Supplementary note: residue changes in a nanobody directed at the chaperone SecB of Hoylesella pleuritidis

The target is the protein-export chaperone SecB from Hoylesella pleuritidis.

Target sequence: MEKAIFSFERYVFSEAHLMMSEIPDECALGIHFHPRGQFDPQTKIFSLVLEFKASYDKEKQSVEVIKVVLEADFIFNDIADINDIPDYFYPNSLAIIYPYIRSFISTLTLQANVHPIVLPTMNLSSLKDEFKAHTQEK

Starting nanobody, the first template: QVQLQESGGGLVQAGGSLRLSCAASGSTFGINAMGWYRQAPGKQRELVAVISSVEILYADSVKGRFTISRDNAKNTVYLQMDSLRPEDTAVYYCNAQSFGGQIPWYWGQGTQVTVSS

Co-folded model of the target and the binder:
């Protein structure tokens, strides 16, 4: 059998910030995901950072209530140049890690006894261009 | 807007059972999750249970005694409460979360549950 082009090696949640004690009962949260990457051609490790933020608007100002940062490593088998990373890697790597950040956010907010943020199944493929634009070679 | 209406509260003796219902109406298409919270006099409001298409979560204090369920066709969530204790006495509030570009929360008016010894 042919080896996969890349494999998911590890992840960690490096930041979790909750500022939810002042959230009005009648509000709506906006959510944002911000992916970025760094590729090391010597080790063939792609380091993905996915930032999640939730905020609401108060008097024309955005008030952040949660920030979570997930860091994940992928290793490429035969790729040593960032320009050779296939375009499908960017949406596919996000799809691989999304269940972890979804589960972490719901667990974190539940255990904090605040308004739980229960995210559905989501497709983050629309973030591909942002992800590529914020990906650098080491 | 989503409106939530609870029913099924009342007075019950310790060890008894009650079933709460909460029906959602209005703009229900975007509802992602529904759940139950409770607030006893002089206490903060606390989560009891929440259900979505991807998970069911319970507070530790009710695990094994309470069961949340949902009828998507009726936009209704249920809370089956068994082995009731006096410390379960509270106003029980239904909650719904919608999902789209934002996550608005909606609350019912609450239903009283009183568990006598």
């Amino acid at each position: 059998m042919e080896k996969a082009i890349f494999s998911f090696e590890r992840y960690v949640f490096s930041e979790a910030h909750l500022m939810m004690s002042e959230i009005p009962d009648e509000c709506a949260l906006g959510i944002h995901f911000h992916p970025r990457g760094q590729f090391d051609p010597q080790t063939k490790i792609f380091s993905l950072v996915l930032e999640f933020k939730a905020s609401y608007d108060k008097e024309k100002q955005s008030v952040e209530v949660i920030k979570v940062v997930l860091e994940a490593d992928f290793i490429f088998n035969d790729i040593a140049d960032i320009n050779d990373i296939p375009d499908y890697f960017y949406p596919n790597s996000l799809a691989i890690i999304y269940p972890y950040i979804r589960s972490f956010i719901s667990t974190l907010t539940l255990q904090a006894n605040v308004h739980p943020i229960v995210l559905p199944t989501m497709n983050l493929s629309s973030l591909k261009d942002e992800f590529k634009a914020h990906t650098q070679e080491k | 807007q989503v409106q939530l209406q609870e029913s099924g509260g009342g007075l019950v003796q310790a060890g008894g059972s009650l079933r709460l219902s909460c029906a959602a109406s209005g703009s229900t298409f975007g509802i992602n999750a529904m759940g139950w919270y409770r607030q006893a006099p002089g206490k903060q409001r606390e989560l009891v249970a929440v259900i979505s298409s991807v998970e069911i979560l319970y507070a530790d204090s009710v695990k094994g005694r309470f069961t949340i369920s949902r009828d998507n066709a009726k936009n209704t969530v249920y809370l089956q409460m068994d082995s009731l204790r006096p410390e379960d006495t509270a106003v029980y509030y239904c909650n719904a979360q919608s999902f789209g570009g934002q996550i608005p929360w909606y609350w019912g008016q609450g239903t009283q549950v009183t568990v006598s010894s």

All structures and binding outcomes described here were computed by a model, and none was measured in an experiment. Residues are numbered sequentially along each chain, not by an antibody scheme, and "the template" means the best design so far.

The first mutant carried two neighboring changes in CDR3, P104→K and W105→R. It scored above the template, so both changes were carried forward. In the starting design, P104 lay against the target's A28, while W105 rested on C27, L29 and H115 and hydrogen-bonded to the backbone of P116. K104 stayed against A28, and R105 kept the bond to P116 but gave up the tryptophan's packing. Q97 of the binder also lost a hydrogen bond to P116. The contacts therefore do not account for the gain. One possible reason is that positive charge suits a target surface that includes the acidic residues E22 and D25, although neither new side chain was modelled in a salt bridge.

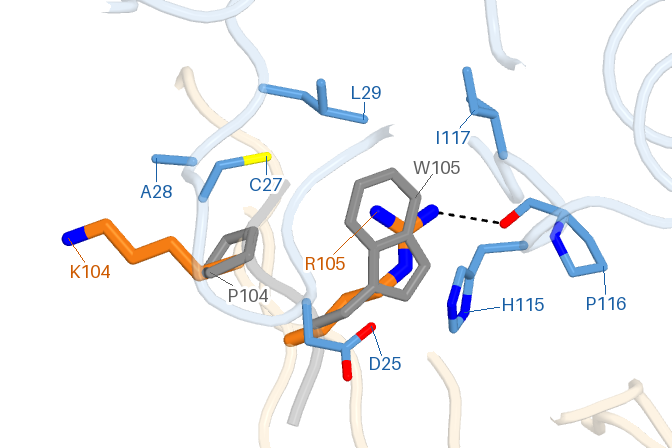
Close-up of P104→K and W105→R, with the old side chains in gray, the new ones in orange and the target's residues, among them D25, A28, L29, H115 and P116, in blue. The close-ups each come from a single predicted structure, whose polar contacts are dashed; the text follows the consensus of the predictions, so the two can differ.

The next mutant combined N32→K in CDR1 with G101→F in CDR3. By the model it was much less likely to bind, and the template stayed as it was. N32 had hydrogen-bonded through its side chain to the backbone of the target's V118, and G101 had only grazed I31. Neither K32 nor F101 could be placed reliably, so their contacts cannot be read. Two much larger side chains may simply have been hard to fit, but the pair does not show which one did the harm.

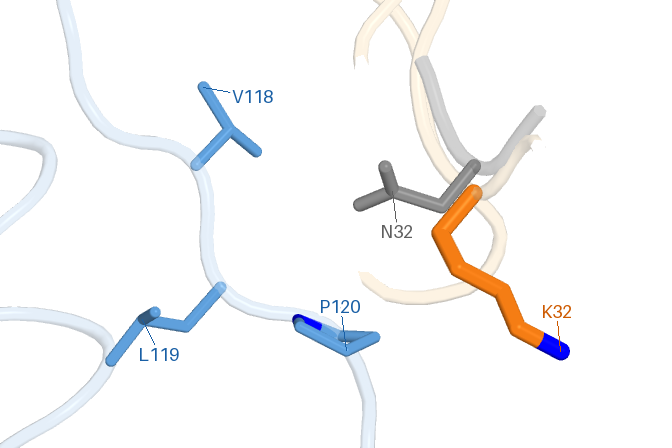
Close-up of N32→K beside the target's V118, L119 and P120.

I103→R and R105→Y, both in CDR3, came next. The predicted effect was strongly negative, and neither change was kept. I103 had paired with the target's L29, backbone to backbone, and its side chain had rested on I31; R105 had hydrogen-bonded to the backbone of P116. In the mutant, the model gave no dependable position for either new residue. A plausible reason is that a charged arginine is a poor replacement for the oily isoleucine that had lain against I31, though the loss of R105 could also have contributed.

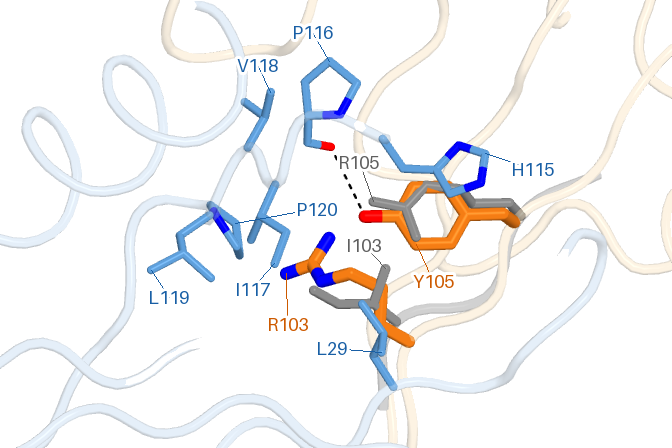
Close-up of I103→R and R105→Y, with the target's L29, I31, P116 and V118 among the residues drawn.

Another CDR3 pair followed, F99→I and Q102→E. This mutant scored below the template, which remained unchanged. F99 had covered I31, P120 and M122 on the target; I99 instead touched L119 and P120. E102 kept the contacts of Q102 with A28 and L29 and added G30, while the binder's I103 gained contact with I117. Since position 102 lost nothing, the smaller, non-aromatic side chain at 99 is the likelier weak point, but the two changes were not tested apart.

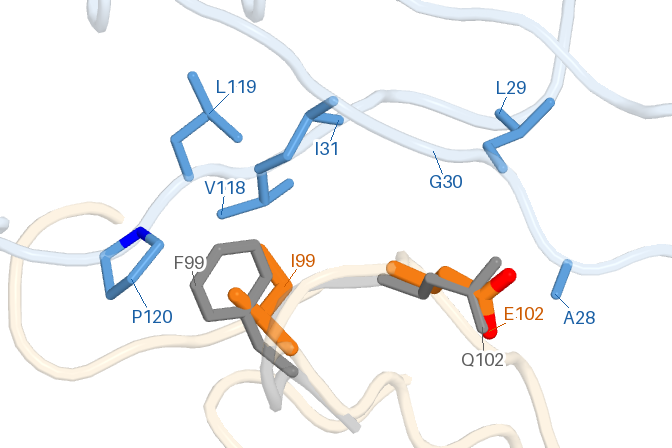
Close-up of F99→I and Q102→E, with the target's A28, L29, I31, L119 and P120 among the residues drawn.

The mutant with I103→Y and R105→H was also computed to be unfavorable, and it was set aside. Y103 kept the backbone pairing with L29 and reached further than isoleucine had, touching L29, I31 and I117 and hydrogen-bonding to the backbones of P116 and V118. H105 rested on H115 but lost the arginine's bond to P116, and Q102 no longer touched L29. More contacts at 103 thus did not bring a better prediction. The weaker positive charge of histidine at 105 may have mattered, though this is only an inference.

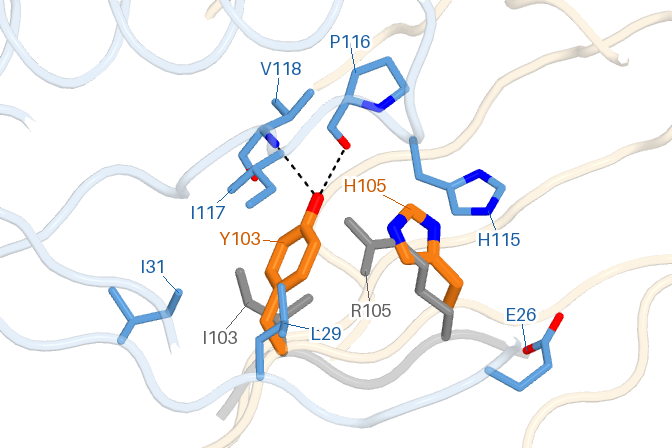
Close-up of I103→Y and R105→H, with the target's L29, I31, H115, P116 and V118 among the residues drawn.

N32→M in CDR1 and Q97→F in CDR3 were then made together. The modelled interaction became far weaker, and the template was retained. In the template, both N32 and Q97 had used their side chains to hydrogen-bond to the backbone of the target's V118. Neither methionine nor phenylalanine can replace such a bond, and neither could be positioned with any certainty. Losing both polar groups at once is a likely reason for the drop, but the mutant cannot rank the two positions.

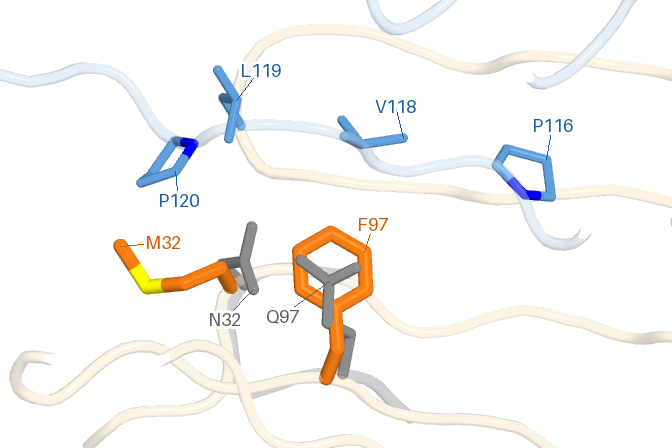
Close-up of N32→M and Q97→F, with the target's P116, V118, L119 and P120.

In CDR2, E55→H was paired with Y58→M. The mutant scored below the template, and neither change went forward. E55 had hydrogen-bonded to the target's S106 and lain against V118, whereas H55 made only slight contact with S106. Position 58 merely brushed L110 both before and after. Elsewhere, R105 gained a hydrogen bond to the backbone of H115, and V50 lost its contact with V118. The missing glutamate contacts offer the simplest explanation, as histidine does not carry glutamate's negative charge.

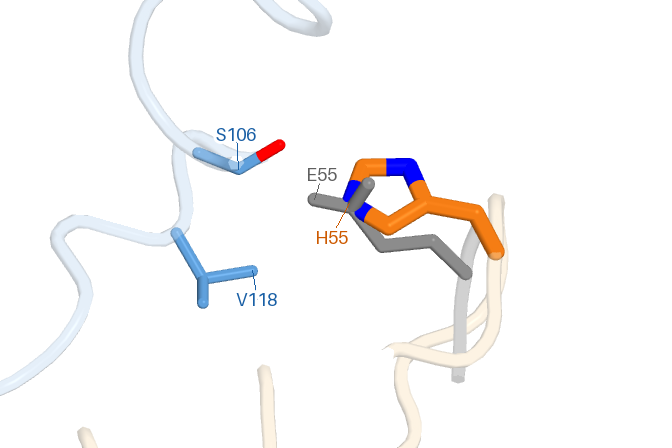
Close-up of E55→H beside the target's S106 and V118.

Two changes away from the contact surface were tried next: F29→S in CDR1 and S53→D in CDR2. The predicted effect was positive, and both were carried forward. Neither position had a lasting contact with the target before or after, and the only recorded difference was that V50 lost its packing on V118. The contacts do not explain the improvement. Both changes make the binder's surface more polar, which might help indirectly, but the model does not show how.

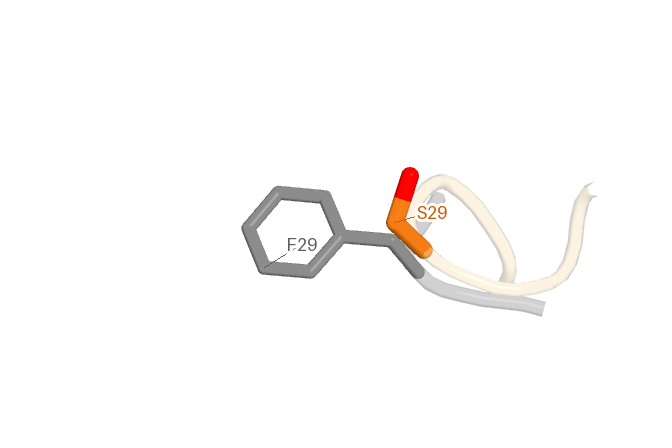
Close-up of F29→S, where no target residue is close enough to be drawn.

On this new template, N32→R in CDR1 was combined with G101→D in CDR3. The mutant was less likely to bind, by the model, and the template did not change. N32 had bonded to the backbone of V118 and rested on P120; R32 kept only the contact with P120. G101 had just touched I31, and D101 had no steady contact. The surrounding residues shifted as well: Q97 exchanged its bond to V118 for one to P116, and F99 left I31 and M122 for V118. Arginine is polar but much larger than asparagine, so size may be why the bond at V118 was not kept.

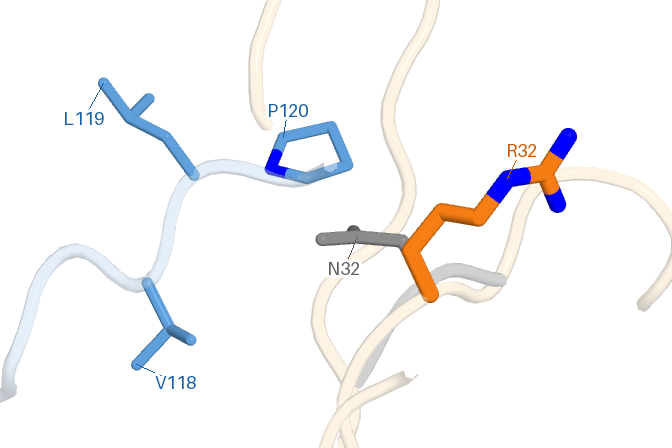
Close-up of N32→R beside the target's V118, L119 and P120.

V50→R and E55→D, both in CDR2, formed the next mutant. It scored far below the template and was not kept. R50 gained a hydrogen bond to the target's S106 and fuller contact with V118, which V50 had only skimmed. E55, however, had formed a salt bridge with R102, bonded to S106 and rested on V118, and D55 had no lasting contact at all. Aspartate has the same charge as glutamate but is shorter, so it may not have reached. L47 and L57 also lost packing, on P116 and L110 respectively, and the arginine's share in the drop cannot be separated.

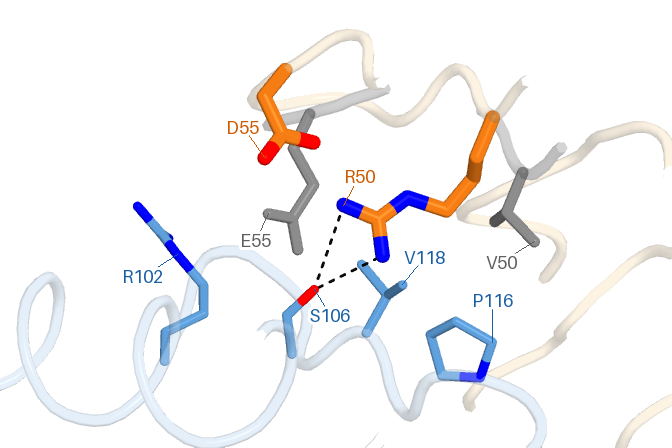
Close-up of V50→R and E55→D, with the target's R102, S106, P116 and V118.

A further CDR2 mutant carried S52→P and Y58→I. It was computed to be strongly unfavorable, and the template stood. P52 rested more firmly on V118 than S52 had, while I58 lost the faint contact that Y58 had made with L110. R105 gained a bond to the backbone of H115, but E55 lost its salt bridge with R102. Proline is rigid, so it may have disturbed the loop that holds E55, though Y58→I could also have contributed.

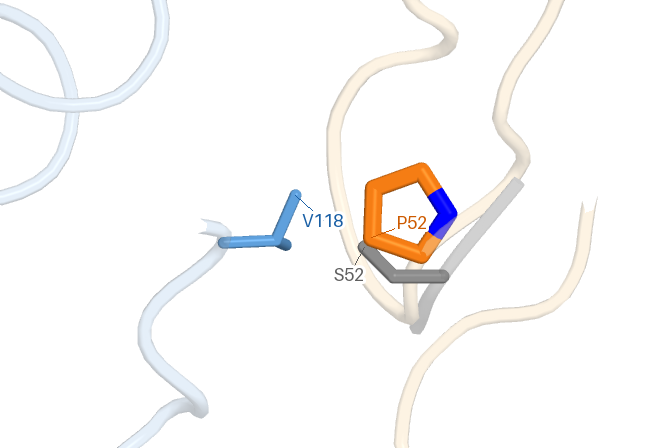
Close-up of S52→P beside the target's V118.

In CDR3, G100→N was then introduced together with Q102→E. The modelled interaction became stronger, and both changes joined the template. Neither G100 nor N100 had a steady contact with the target. Q102 had rested on A28 and L29, and E102 kept only A28. Nothing in these contacts accounts for the better prediction. The same glutamate had appeared earlier in a mutant that scored lower, beside F99→I, so its effect cannot be judged apart from its partners.

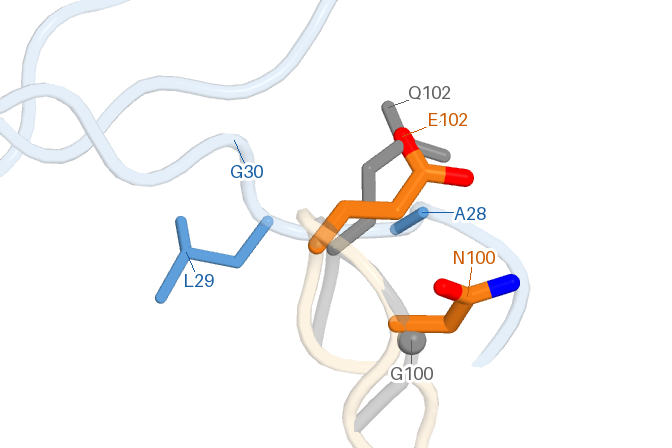
Close-up of G100→N and Q102→E, with the target's A28, L29 and G30.

F99→I returned, this time with I103→L. The mutant scored below the template and was dropped. I99 touched only L119, where F99 had covered I31, P120 and M122. L103 kept the backbone pairing with L29 and packed on I31 and I117, but no longer on L29. E102 and R105 picked up contacts with L29 and H115, yet R45 lost its salt bridge with D25 and R105 its bond to the backbone of P24. The loss of a broad aromatic surface at 99 is again a reasonable, though unisolated, explanation.

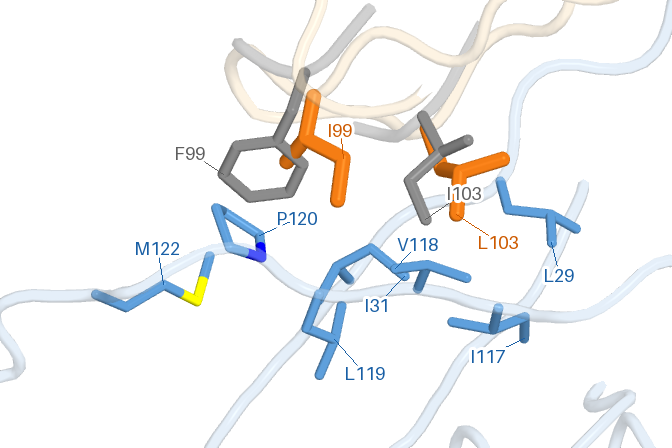
Close-up of F99→I and I103→L, with the target's L29, I31, L119, P120 and M122 among the residues drawn.

The next mutant enlarged two side chains, A33→Y in CDR1 and L57→F in CDR2. The predicted effect was strongly negative, and the template was left alone. Y33 rested on V118, which A33 had scarcely met, while F57 held on to L110 but not P116. Framework contacts suffered too: Y37 and W107 came away from H115, and L47 from P116. The added bulk may have pushed the two surfaces out of their earlier fit, but either change could be responsible.

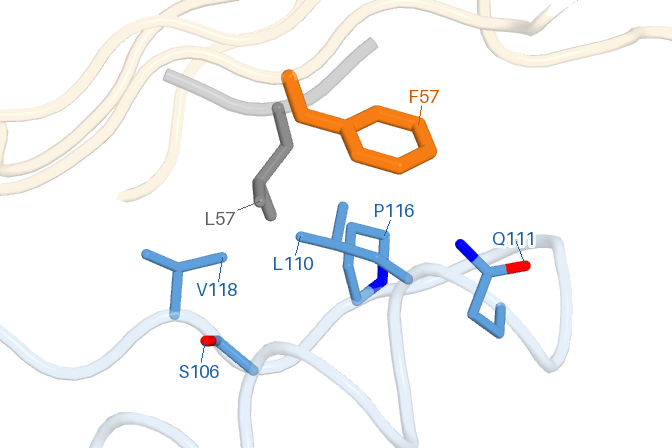
Close-up of L57→F, with the target's S106, L110, P116 and V118 among the residues drawn.

F99→M was paired with R105→N in CDR3. By the model this mutant was less likely to bind, and neither change was adopted. M99 touched the same residues as F99: I31, P120 and M122. R105 had hydrogen-bonded to the backbones of I23 and P24 and rested on I23, whereas N105 only skirted D25. The visible loss was therefore at 105, where asparagine is shorter and uncharged, though the loss of the aromatic ring at 99 may also have counted.

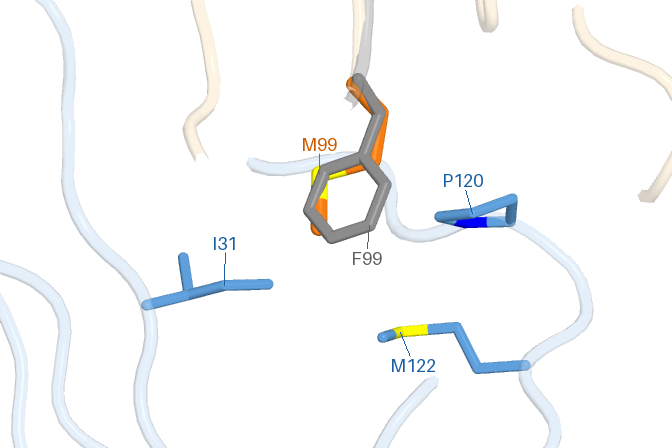
Close-up of F99→M beside the target's I31, P120 and M122.

Q97→K and E102→L, again in CDR3, made up the following mutant. It scored far below the template, which was kept. Q97 had bonded to the backbone of V118, and E102 had rested on A28. The model could not settle where K97 or L102 should lie, so no contact explains the drop directly. Lysine brings a charge to a site where a neutral amide had served, which may be part of the reason.

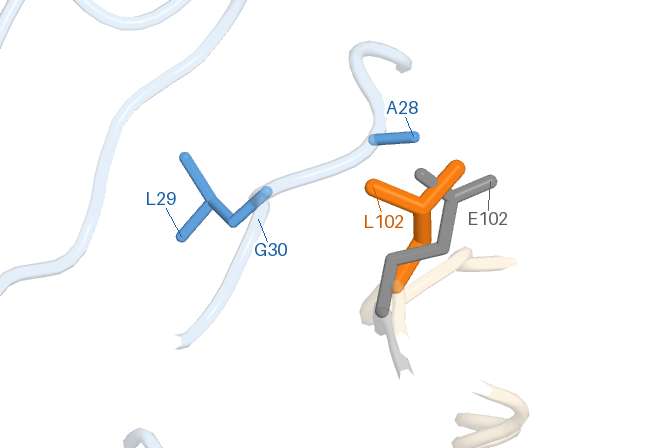
Close-up of E102→L beside the target's A28, L29 and G30.

The last mutant joined Q97→M with I103→S. It was computed to be far less favorable than the template, and neither change was retained. M97 rested on P116 and V118 but lost the hydrogen bond that Q97 had made to the backbone of V118. S103 kept its backbone pairing with L29, but not the isoleucine's packing on L29 and I31. Salt bridges from R45 to D25 and from E55 to R102 disappeared as well. A small polar residue at 103 likely left an oily patch uncovered, while 97 lost its polar group.

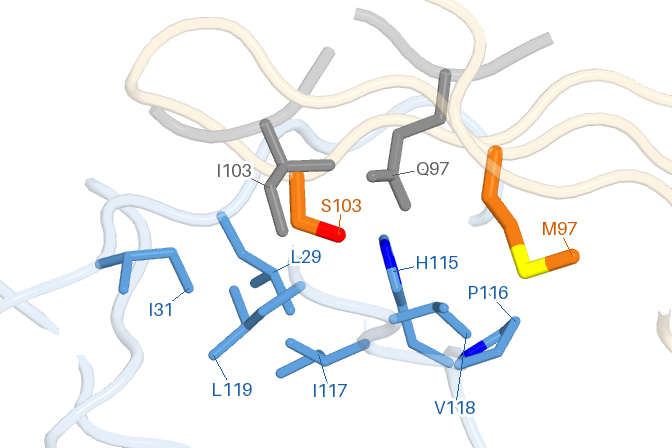
Close-up of Q97→M and I103→S, with the target's L29, I31, P116 and V118 among the residues drawn.

The best design overall was thus the template that carried F29→S, S53→D, G100→N, Q102→E, P104→K and W105→R. It scored far above the starting nanobody in the predictions.

Final nanobody: QVQLQESGGGLVQAGGSLRLSCAASGSTSGINAMGWYRQAPGKQRELVAVISDVEILYADSVKGRFTISRDNAKNTVYLQMDSLRPEDTAVYYCNAQSFNGEIKRYWGQGTQVTVSS

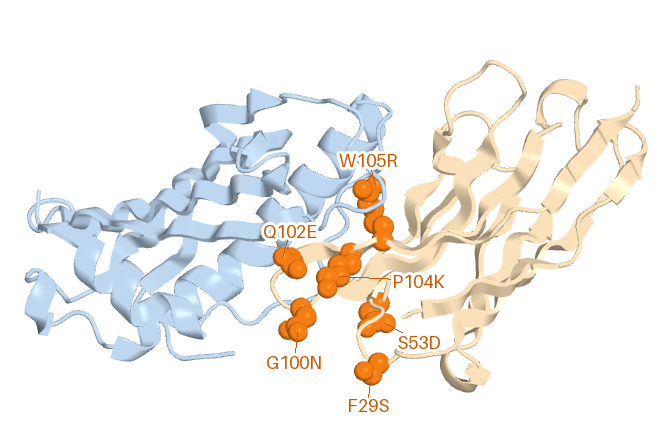
The whole final complex, with the target in pale blue, the binder in pale orange and the side chains that differ from the start as orange spheres.

Taken together, the predictions favor a binder that meets this part of SecB with a few well-matched side chains. Around V118, they favor neutral polar residues that can bond to the target's backbone: N32 and Q97 outscored every replacement tried, whether charged or oily, although each replacement came with a second change. Toward I31, P120 and M122, they favor an aromatic residue at 99, since isoleucine and methionine both appeared only in weaker mutants. At 103, isoleucine did better than arginine, tyrosine, leucine or serine, again always in pairs. Its backbone pairing with L29 was not enough by itself, because the leucine, tyrosine and serine mutants kept it and still scored lower.

At 55, a glutamate long enough to reach R102 and S106 is favored over aspartate or histidine. At 105, arginine was preferred to tryptophan, tyrosine, histidine and asparagine, and it arrived with K104, so the value of each remains open. R45, which pairs with D25 in the final model, was never varied. The gains from S29 with D53, and from N100 with E102, have no explanation in the contacts and are best treated as pairs.

What the predictions advise against is charge or a small polar group at 103, loss of the polar side chains at 32 and 97, and a shortened acid at 55. They also give reason for caution about extra bulk at 33 and 57, proline at 52 and replacement of G101, though none of these was tested alone. Finally, added contacts are a poor guide on their own: several mutants gained some and still scored lower.